# Designing a minibinder for a Chloroflexota transcriptional repressor

The target is a transcriptional repressor from Chloroflexota, or possibly one domain of it.

Target sequence: MTDRALSPRAQRLRDAGHKLTNARLAVLDALETGGGHMTSTEILNRVNARDASIGRASVFRALDLFTRLSIIRPTYIDSSMTPAYVMLPDGHHHHIICTNCNRVIEFEDCGLNRLAAELERRLNVQLTGHLLEFYGLCDRCAS

Starting binder sequence: QLSLEEAREILNRLMDRFLEFAKRDPEIAEKLAEELDRFLSYFVRRFGKDALREFLNEYFGDDPDEYENDDSEAGRLYRRIIRRYFQ

Folding the sequences together gives this model.
């Protein structure tokens, strides 16, 4: 980590009044460069490889903080007890994951506005966001 | 019989599991805490308090910016271990 430039999420942490500790920056970098779904074990390994002086407890504190600030969301795939952390996208970027080659395809326009409006009316709730993820075969695997 | 390196790895896993799951379910957190406490007792008997101190320094680090989370599960766990073994 030779470059001191702050990511947009790191700047938002500072602007929200949170110190940019070494642990917080290392965890954020691991999440941003890790390509999507990361378990706590994977995050710990990447943080330790970059700076072995960062304690494991500080990593868990950072994950808790980032979850409270909606920077990440823990997900539990299948019946796993260990969560995978997903960075919440800006602008509602959504993913299709190829189940054969693990290629990730991003899309922005999910087309759920009509459904969301119907749910708000029917259930008398106000929706403030959604997360959408599909699993299937990419163009290379679906021949 | 465990080597020190193997025992430290087990401690890492037990501590990680406790901190990850303590907020999720109080009954799971209690069972994990009991498992951790039993292994801590074994670790101290086998390797001594100095080895535990070295493990704790590495696991919790020396990051004073974590004081704002003093009521965190990690903070409570640290204080409980310190009180039991280093009072």
């Amino acid at each position: 980590m030779t470059d001191r430039a702050l990511s947009p999420r790191a700047q938002r942490l500072r602007d929200a009044g949170h110190k940019l500790t070494n642990a917080r920056l290392a965890v954020l970098d691991a999440l941003e460069t890790g390509g999507g779904h990361m378990t706590s074990t994977e995050i710990l390994n990447r943080v330790n490889a970059r700076d072995a002086s960062i304690g494991r407890a500080s990593v868990f504190r950072a994950l808790d903080l980032f979850t409270r600030l909606s920077i990440i969301r823990p997900t539990y795939i299948d019946s796993s007890m260990t969560p995978a952390y997903v960075m919440l996208p800006d602008g509602h970027h959504h993913h299709i994951i190829c189940t054969n080659c693990n290629r990730v395809i991003e899309f922005e326009d999910c087309g759920l506005n009509r459904l969301a409006a119907e749910l708000e009316r029917r259930l008398n709730v106000q929706l403030t966001g959604h997360l959408l993820e599909f699993y299937g075969l990419c163009d290379r695997c679906a021949s | 019989q465990l080597s020190l390196e193997e025992a430290r790895e087990i401690l890492n896993r037990l501590m990680d599991r406790f901190l990850e799951f303590a907020k999720r379910d109080p009954e799971i957190a209690e069972k994990l805490a009991e498992e951790l406490d039993r292994f801590l007792s074994y670790f101290v008997r086998r390797f001594g308090k100095d080895a535990l101190r070295e493990f704790l320094n590495e696991y919790f680090g020396d990051d004073p910016d974590e004081y704002e989370n003093d009521d965190s599960e990690a903070g409570r766990l640290y204080r409980r271990i310190i009180r039991r073994y280093f009072q």

All structures and binding effects described here are computed predictions, not measurements.

## The target surface from Arg56 to Asp64

Could D16Y/E66Y/E68D give the binder a tighter hold on the target? Binder Asp16, in helix 1, forms a salt bridge with target Arg56 and rests against target Phe60. In a binder loop, Glu66 pairs with target Arg61, while Glu68 has no lasting contact. No, the predicted hold is far looser, and the starting design stays. No reliable bound structure emerges, but removing two acidic partners of target arginines may be the cause.

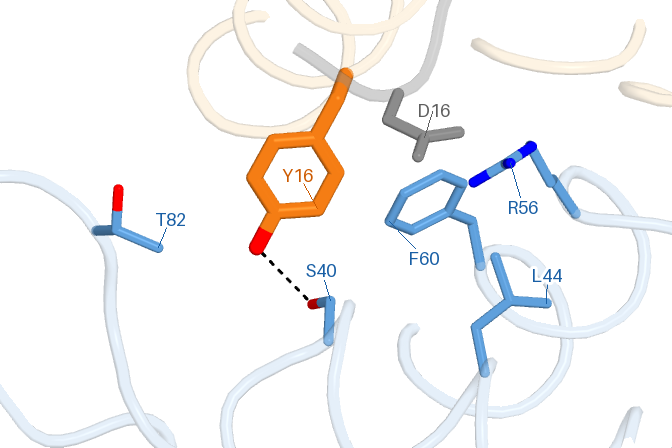
D16Y beside target Arg56 and Phe60, with the old side chain gray, the new one orange and target residues blue. The close-ups each come from a single predicted structure, whose polar contacts are dashed; the text goes by what most predictions agree on, which may be fewer bonds.

How does K23Y/S41D/A74P compare with the starting design? Binder Lys23, just after helix 1, forms a salt bridge with target Asp64. Binder Ser41 in helix 2 makes no regular contact, and Ala74 in helix 4 lies against target Arg61. The variant is predicted to underperform and is dropped. Its Tyr23 only grazes target Asp64 and Arg68, Asp41 finds no partner, and Pro74 meets target Phe60 and Arg61. Proline may strain the helix, though the edits cannot be separated.

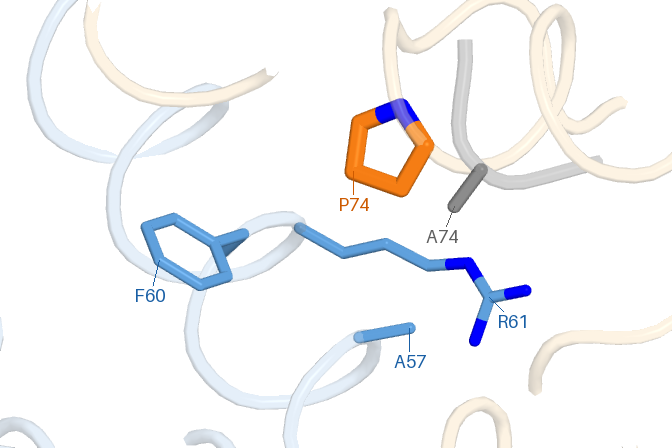
A74P near target Ala57, Phe60 and Arg61.

Is it true that F60Y/D63E would leave binding unaffected? Binder Phe60, in helix 3, sits against target Ala57, and Asp63 in the following loop has no consistent contact. No, predicted binding rises, and this becomes the best design so far. Binder Tyr60 keeps the Ala57 contact, and the longer Glu63 just reaches target Arg61. Elsewhere, binder Glu20 gains a hydrogen bond to target Tyr85 and binder Ser72 meets Arg61, suggesting a better overall fit.

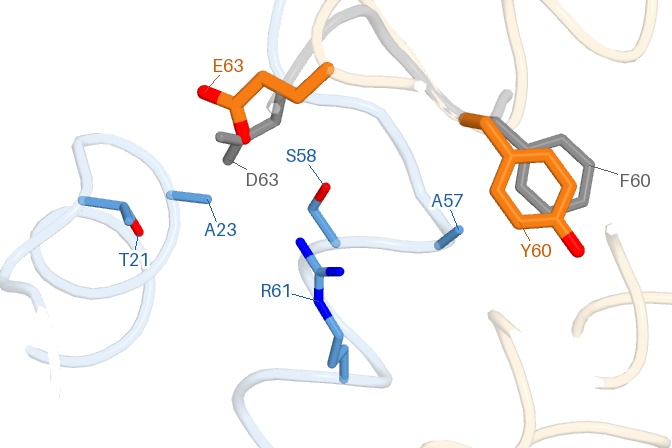
F60Y/D63E with target Ala57, Ser58 and Arg61.

True or false: would Y59M/E66F boost affinity? Binder Tyr59, in helix 3, lies against target Arg56 and Ala57 and bonds to them backbone to backbone. Binder Glu66 pairs with target Arg61. False; predicted affinity falls sharply, so neither edit is kept. Binder Met59 preserves those contacts, and Phe66 lies along target Ala57, Ser58 and Arg61. However, binder Tyr67 loses its Ala57 contact and its bond to the Ser58 backbone, and Glu20 loses target Tyr85. The new ring may be displacing its neighbor.

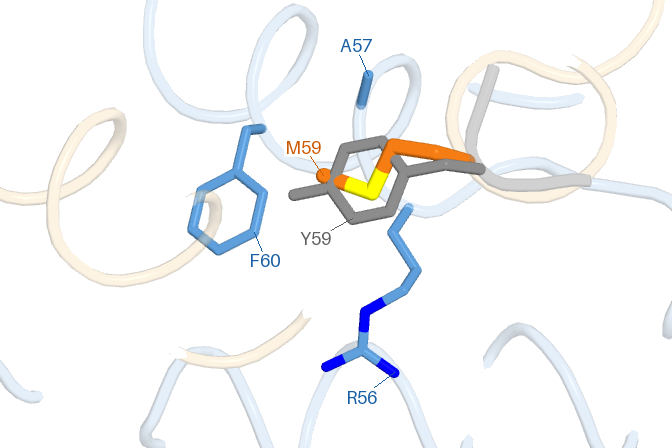
Y59M beside target Arg56, Ala57 and Phe60.

Does D16E/E63R/E66F compromise binding relative to the best design so far? Binder Asp16 pairs with target Arg56 and touches target Phe60, while binder Glu63 brushes target Arg61 and Glu66 forms a salt bridge with it. Yes, predicted binding suffers badly, and the edits are discarded. The model cannot place this binder reliably. Possibly a less acidic loop suits Arg61 poorly, or glutamate is too long at position 16.

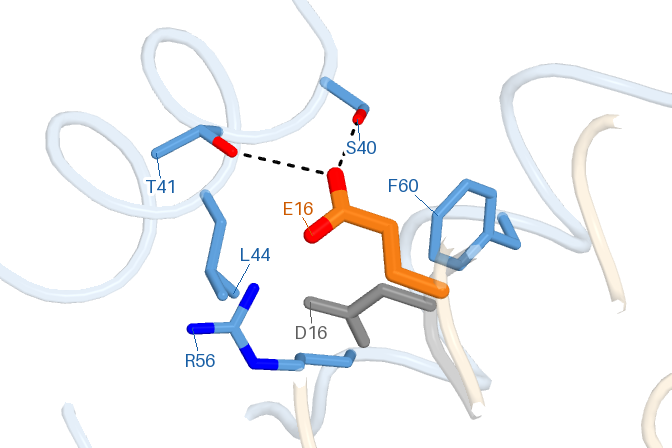
D16E near target Leu44, Arg56 and Phe60.

## Around the end of the binder's first helix

Could R24I/Y67F tighten the hold? Binder Arg24, in the loop after helix 1, leans on target Tyr76. In the later loop, binder Tyr67 touches target Ala57 and Arg61 and hydrogen-bonds to Ser58. No, the predicted hold stays similar, and the pair is not adopted. Binder Ile24 settles against target Pro74 and Pro83, Phe67 covers its old partners without hydrogen bonds, and Glu20 loses contact with target Phe60. Nonpolar packing appears an adequate substitute at both edited sites.

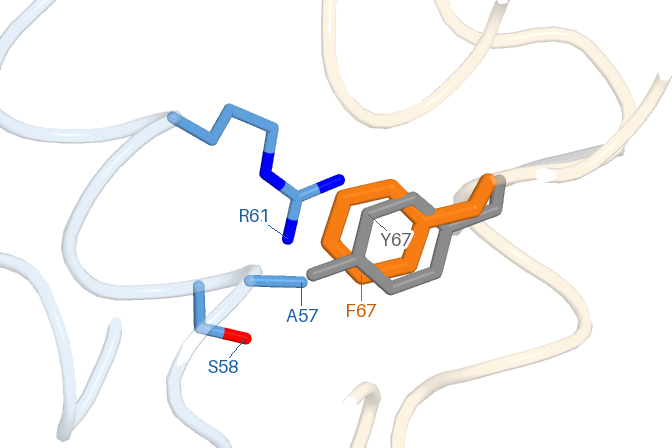
Y67F against target Ala57, Ser58 and Arg61.

How does E20R/R24A/Y67F compare with the best design so far? Binder Glu20, in helix 1, hydrogen-bonds to target Ser40 and Tyr85 and lies against target Phe60 and Pro83. Binder Arg24 touches target Tyr76, and Tyr67 meets target Ala57, Ser58 and Arg61. It is predicted to do far worse and is set aside. No dependable complex is found. Since Y67F was tolerated in the previous round, a long, positive side chain at position 20 or the shortened one at 24 is the likelier cause.

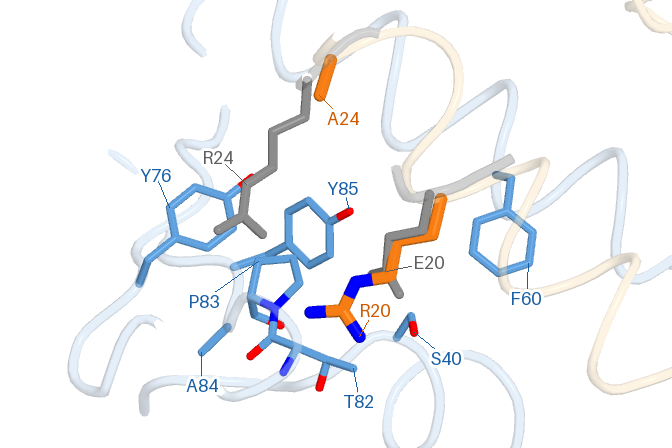
E20R/R24A laid onto the earlier design's pose, near target Ser40, Tyr76, Pro83 and Tyr85.

Is it true that R13E/E20A would leave binding unaffected? Binder Arg13, in helix 1, has no stable contact, whereas Glu20 bonds to target Ser40 and Tyr85 and touches target Phe60 and Pro83. Yes, predicted binding is essentially unchanged, and the best design so far stays. Binder Glu13 remains free, and Ala20 keeps only Pro83. Binder Arg24 may compensate, as it now touches target Pro74 and Pro83 and bonds to the target's Ala84 backbone. Glu20's hydrogen bonds thus seem dispensable here.

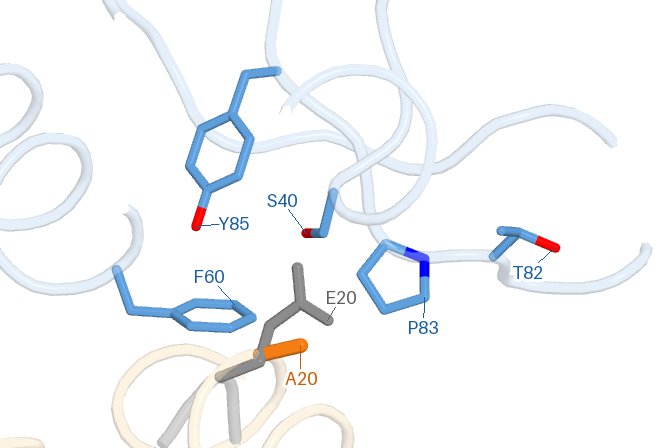
E20A among target Ser40, Phe60, Pro83 and Tyr85.

True or false: would E20W/Y67Q/D70E raise affinity? Binder Glu20 sits among target Ser40, Phe60, Pro83 and Tyr85, binder Tyr67 covers target Ala57, Ser58 and Arg61, and binder Asp70, in the same loop, pairs with Arg61. False; computed affinity drops steeply, and nothing is carried forward. The bound arrangement is too uncertain to read. Tryptophan may crowd position 20, and glutamine gives up the ring at 67.

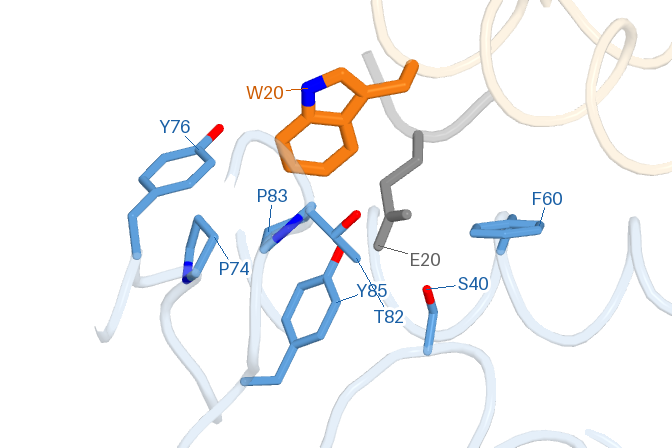
E20W near target Ser40, Phe60, Pro83 and Tyr85.

## Binder contacts with target Arg56, Arg61 and Pro83

Does N12Q/A74G compromise binding? Binder Asn12, in helix 1, rests on target Arg56, and binder Ala74 scarcely reaches target Ala57. No, it is predicted to match the best design so far, which stays. Binder Gln12 still meets Arg56, and Gly74 has no steady partner. Binder Leu19 gains contact with Ala57, while Glu66 stops packing against target Arg61. These modest changes seem to matter little or to cancel.

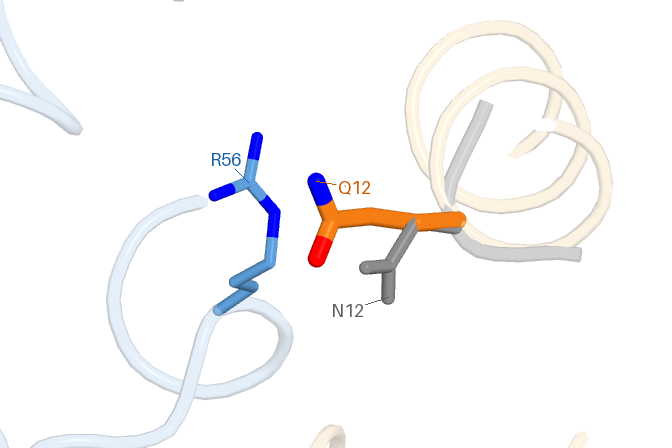
N12Q beside target Arg56.

Could F21H/E66R give a tighter hold? Binder Phe21, in helix 1, touches target Pro83, and binder Glu66 forms a salt bridge with target Arg61. No, the modelled hold is about the same, and the edits are left behind. Binder His21 touches target Met81 and bonds to its backbone, and binder Ile28 also reaches Met81. Binder Arg66 puts a like charge near Arg61. Either the Met81 contacts offset this, or the original salt bridge contributes little.

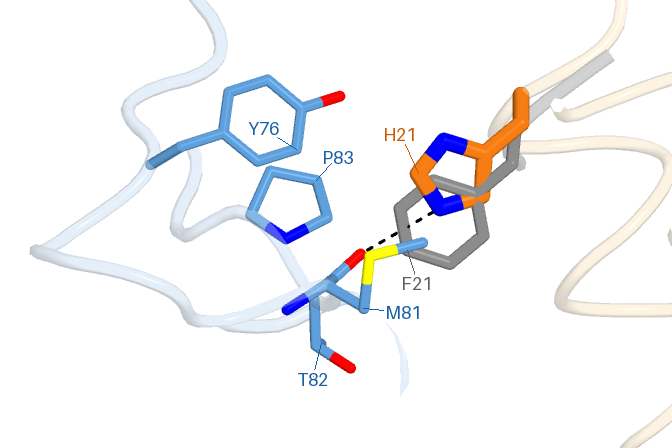
F21H near target Met81, Thr82 and Pro83.

How does N12L/E20Q/Y60F measure up? Binder Asn12 touches target Arg56, Glu20 bonds to target Ser40 and Tyr85, and Tyr60 rests on target Ala57. It is expected to fall far below the best design so far and is dropped. Binder Leu12 and Phe60 keep their partners, Gln20 loses only the Tyr85 bond, and Asp70 gains packing on target Arg61. These contacts do not explain so large a loss, although Y60F does undo part of an earlier favorable pair.

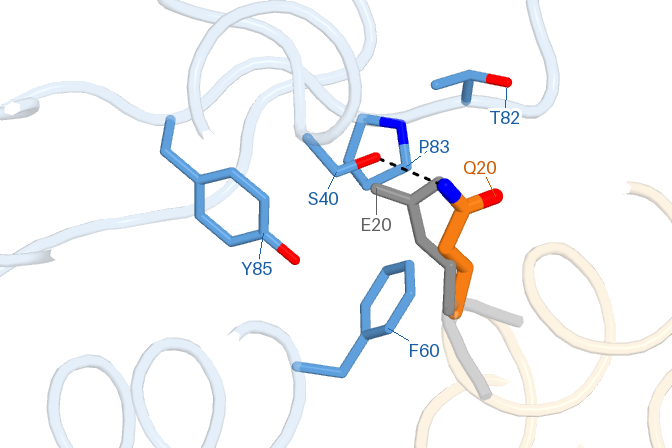
E20Q among target Ser40, Phe60, Pro83 and Tyr85.

## The binder's loops and their flanking helices

Is it true that K23S/I28R/Y67F would leave binding unchanged? Binder Lys23 pairs with target Asp64, Ile28 in helix 2 has no regular contact, and Tyr67 touches target Ala57 and Arg61 while bonding to Ser58. No, predicted binding improves, making this the best design so far. Binder Ser23 just brushes Asp64, Arg28 grazes target Met81, and Phe67 lies on Ala57, Ser58 and Arg61. Binder Arg24 leaves target Tyr76 to pair with Asp64 and bond to target Tyr85. The small serine may make room for this shift.

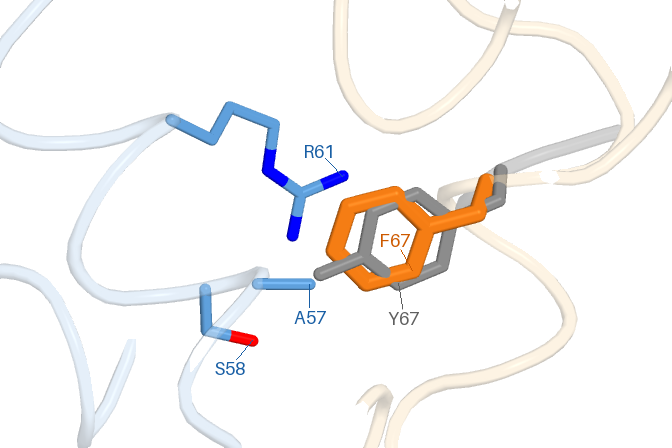
Y67F alongside target Ala57, Ser58 and Arg61.

True or false: would R24K/R28Q/F67L boost affinity? Binder Arg24 now pairs with target Asp64 and bonds to target Thr67 and Tyr85. Binder Arg28 grazes target Met81, and Phe67 covers target Ala57, Ser58 and Arg61. False; predicted affinity goes down, so the edits are not kept. Binder Lys24 retains the salt bridge and touches target Pro74 but loses the hydrogen bonds, and Gln28 has no steady partner. Binder Leu67 hardly reaches Arg61, and Glu66 loses its salt bridge there. Leucine probably covers this patch less well than a flat ring.

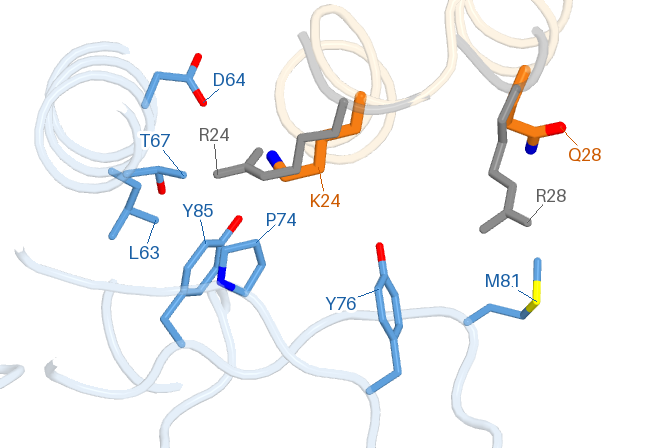
R24K/R28Q near target Asp64, Thr67, Met81 and Tyr85.

Does E20D/A74R compromise binding? Binder Glu20 bonds to target Ser40 and Tyr85 and touches target Phe60 and Pro83, while binder Ala74 skims target Ala57. Yes, predicted binding is much weaker, and the pair is discarded. Binder Asp20 only grazes Tyr85. Binder Arg74 lies on target Phe60 and Arg61 and pairs with Asp64, while binder Arg24 loses Asp64 and Tyr85 and bonds to target Tyr76. The two binder arginines may compete for Asp64, and aspartate may be too short to bond at position 20.

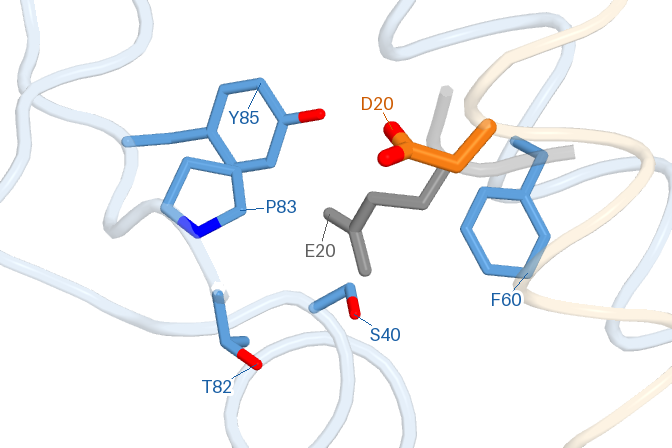
E20D near target Ser40, Phe60, Pro83 and Tyr85.

Could R17A/R24L/E66D tighten the hold? Binder Arg17, in helix 1, has no lasting contact, Arg24 engages target Asp64, Thr67 and Tyr85, and Glu66 pairs with target Arg61. Yes, the predicted hold is tighter, and this becomes the best design so far. Binder Ala17 and Asp66 have no steady partners, while Leu24 rests on target Pro74. Binder Asp65 takes over the Arg61 salt bridge, and Glu20 gains packing on Tyr85. Nonpolar contact, a new acidic partner and less positive charge could each contribute.

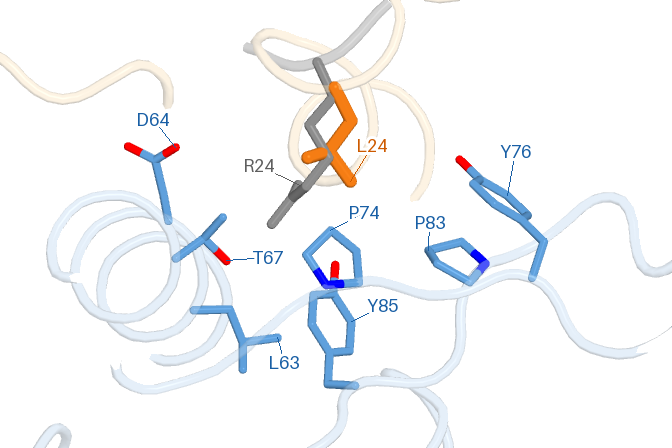
R24L near target Asp64, Pro74 and Tyr85.

How does L24V/D62L compare with the best design so far? Binder Leu24 rests on target Pro74, and Asp62, in the loop after helix 3, lightly touches target Ser53. It is predicted to fare far worse and is not adopted. Binder Val24 meets target Tyr76 instead, and Leu62 still only skims Ser53. Binder Glu20 loses target Tyr85, and Phe21 slides from target Pro83 to Met81. Valine may be too short for Pro74, or losing the acid may unsettle the other loop.

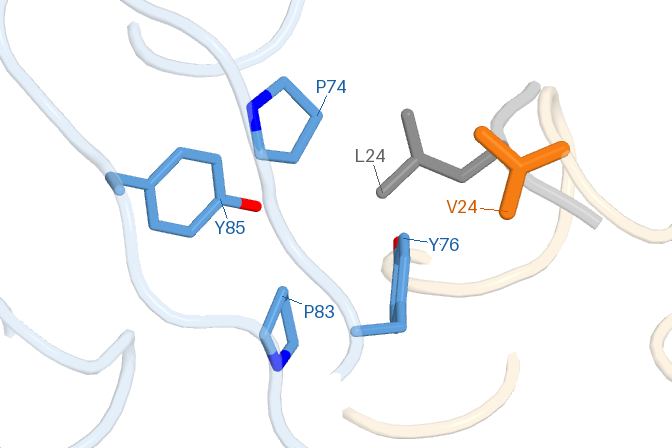
L24V near target Pro74, Tyr76, Pro83 and Tyr85.

Is it true that Y59I/Y60K/E63T would leave binding unaffected? Binder Tyr59 lies on target Arg56 and Ala57, Tyr60 also touches Ala57, and Glu63 brushes target Asn22, Ala23, Ile54 and Ser58. No, predicted binding drops heavily, and the edits are left out. Binder Ile59 keeps the backbone bonds, but neither it nor Lys60 packs on Ala57. Binder Thr63 grazes target Ser53 and Ser58, and Asp65 loses packing on target Arg61. Uncovering Ala57 and adding positive charge near the target's arginines are plausible causes.

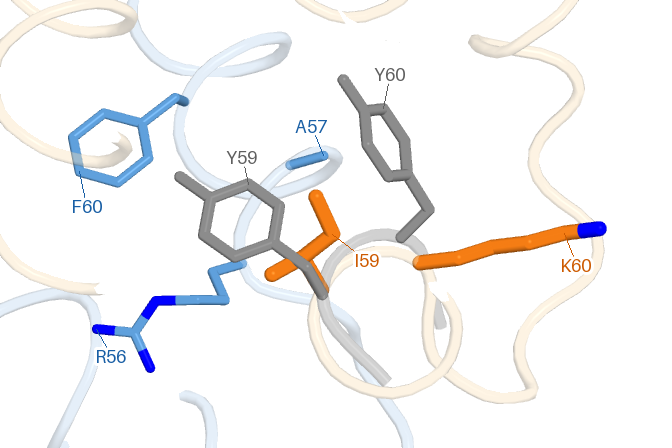
Y59I/Y60K beside target Arg56, Ala57 and Phe60.

## What the target wants from a binder

The best design overall carries R17A/K23S/R24L/I28R/F60Y/D63E/E66D/Y67F. It is predicted to bind far better than the starting design, with a confidently modelled interface.

Final binder sequence: QLSLEEAREILNRLMDAFLEFASLDPERAEKLAEELDRFLSYFVRRFGKDALREFLNEYYGDEPDDFENDDSEAGRLYRRIIRRYFQ

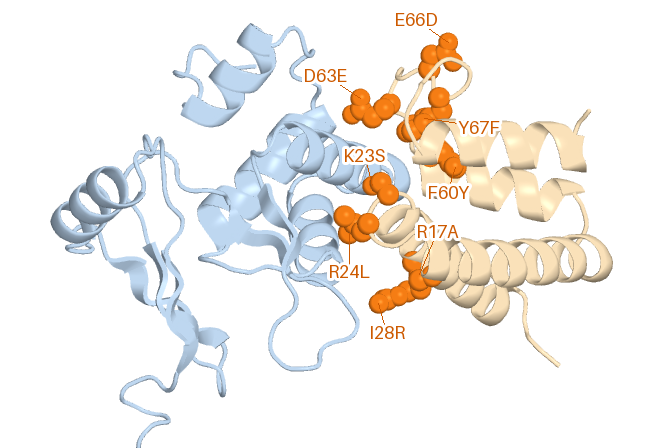
The whole final complex, with the target pale blue, the binder pale orange and side chains that differ from the start as orange spheres.

The edits came in groups, so preferences at single positions are inferences. The predictions favor aromatic rings at binder positions 59, 60 and 67, covering target Ala57 and the neighboring arginines, with the backbone of Tyr59 bonded to the target. They also favor acidic partners for those arginines: binder Asp16 for target Arg56, and binder Asp65 and Asp70 for target Arg61.

Binder Leu19 and Glu20 cover target Phe60, and Glu20 also bonds to target Ser40 and Tyr85, though alanine was tolerated in its place. Nearby, the predictions favor a small polar Ser23 facing target Asp64, a nonpolar Leu24 on target Pro74, Phe21 against target Pro83, and Arg28 reaching the target's Met81 backbone.

The changes to avoid are those found only in variants predicted to bind less well: replacing binder Asp16, removing the rings at 59, 60 or 67, or putting a ring at 66. The same goes for arginine, tryptophan, glutamine or aspartate at 20, alanine, valine or lysine at 24, and proline or arginine at 74.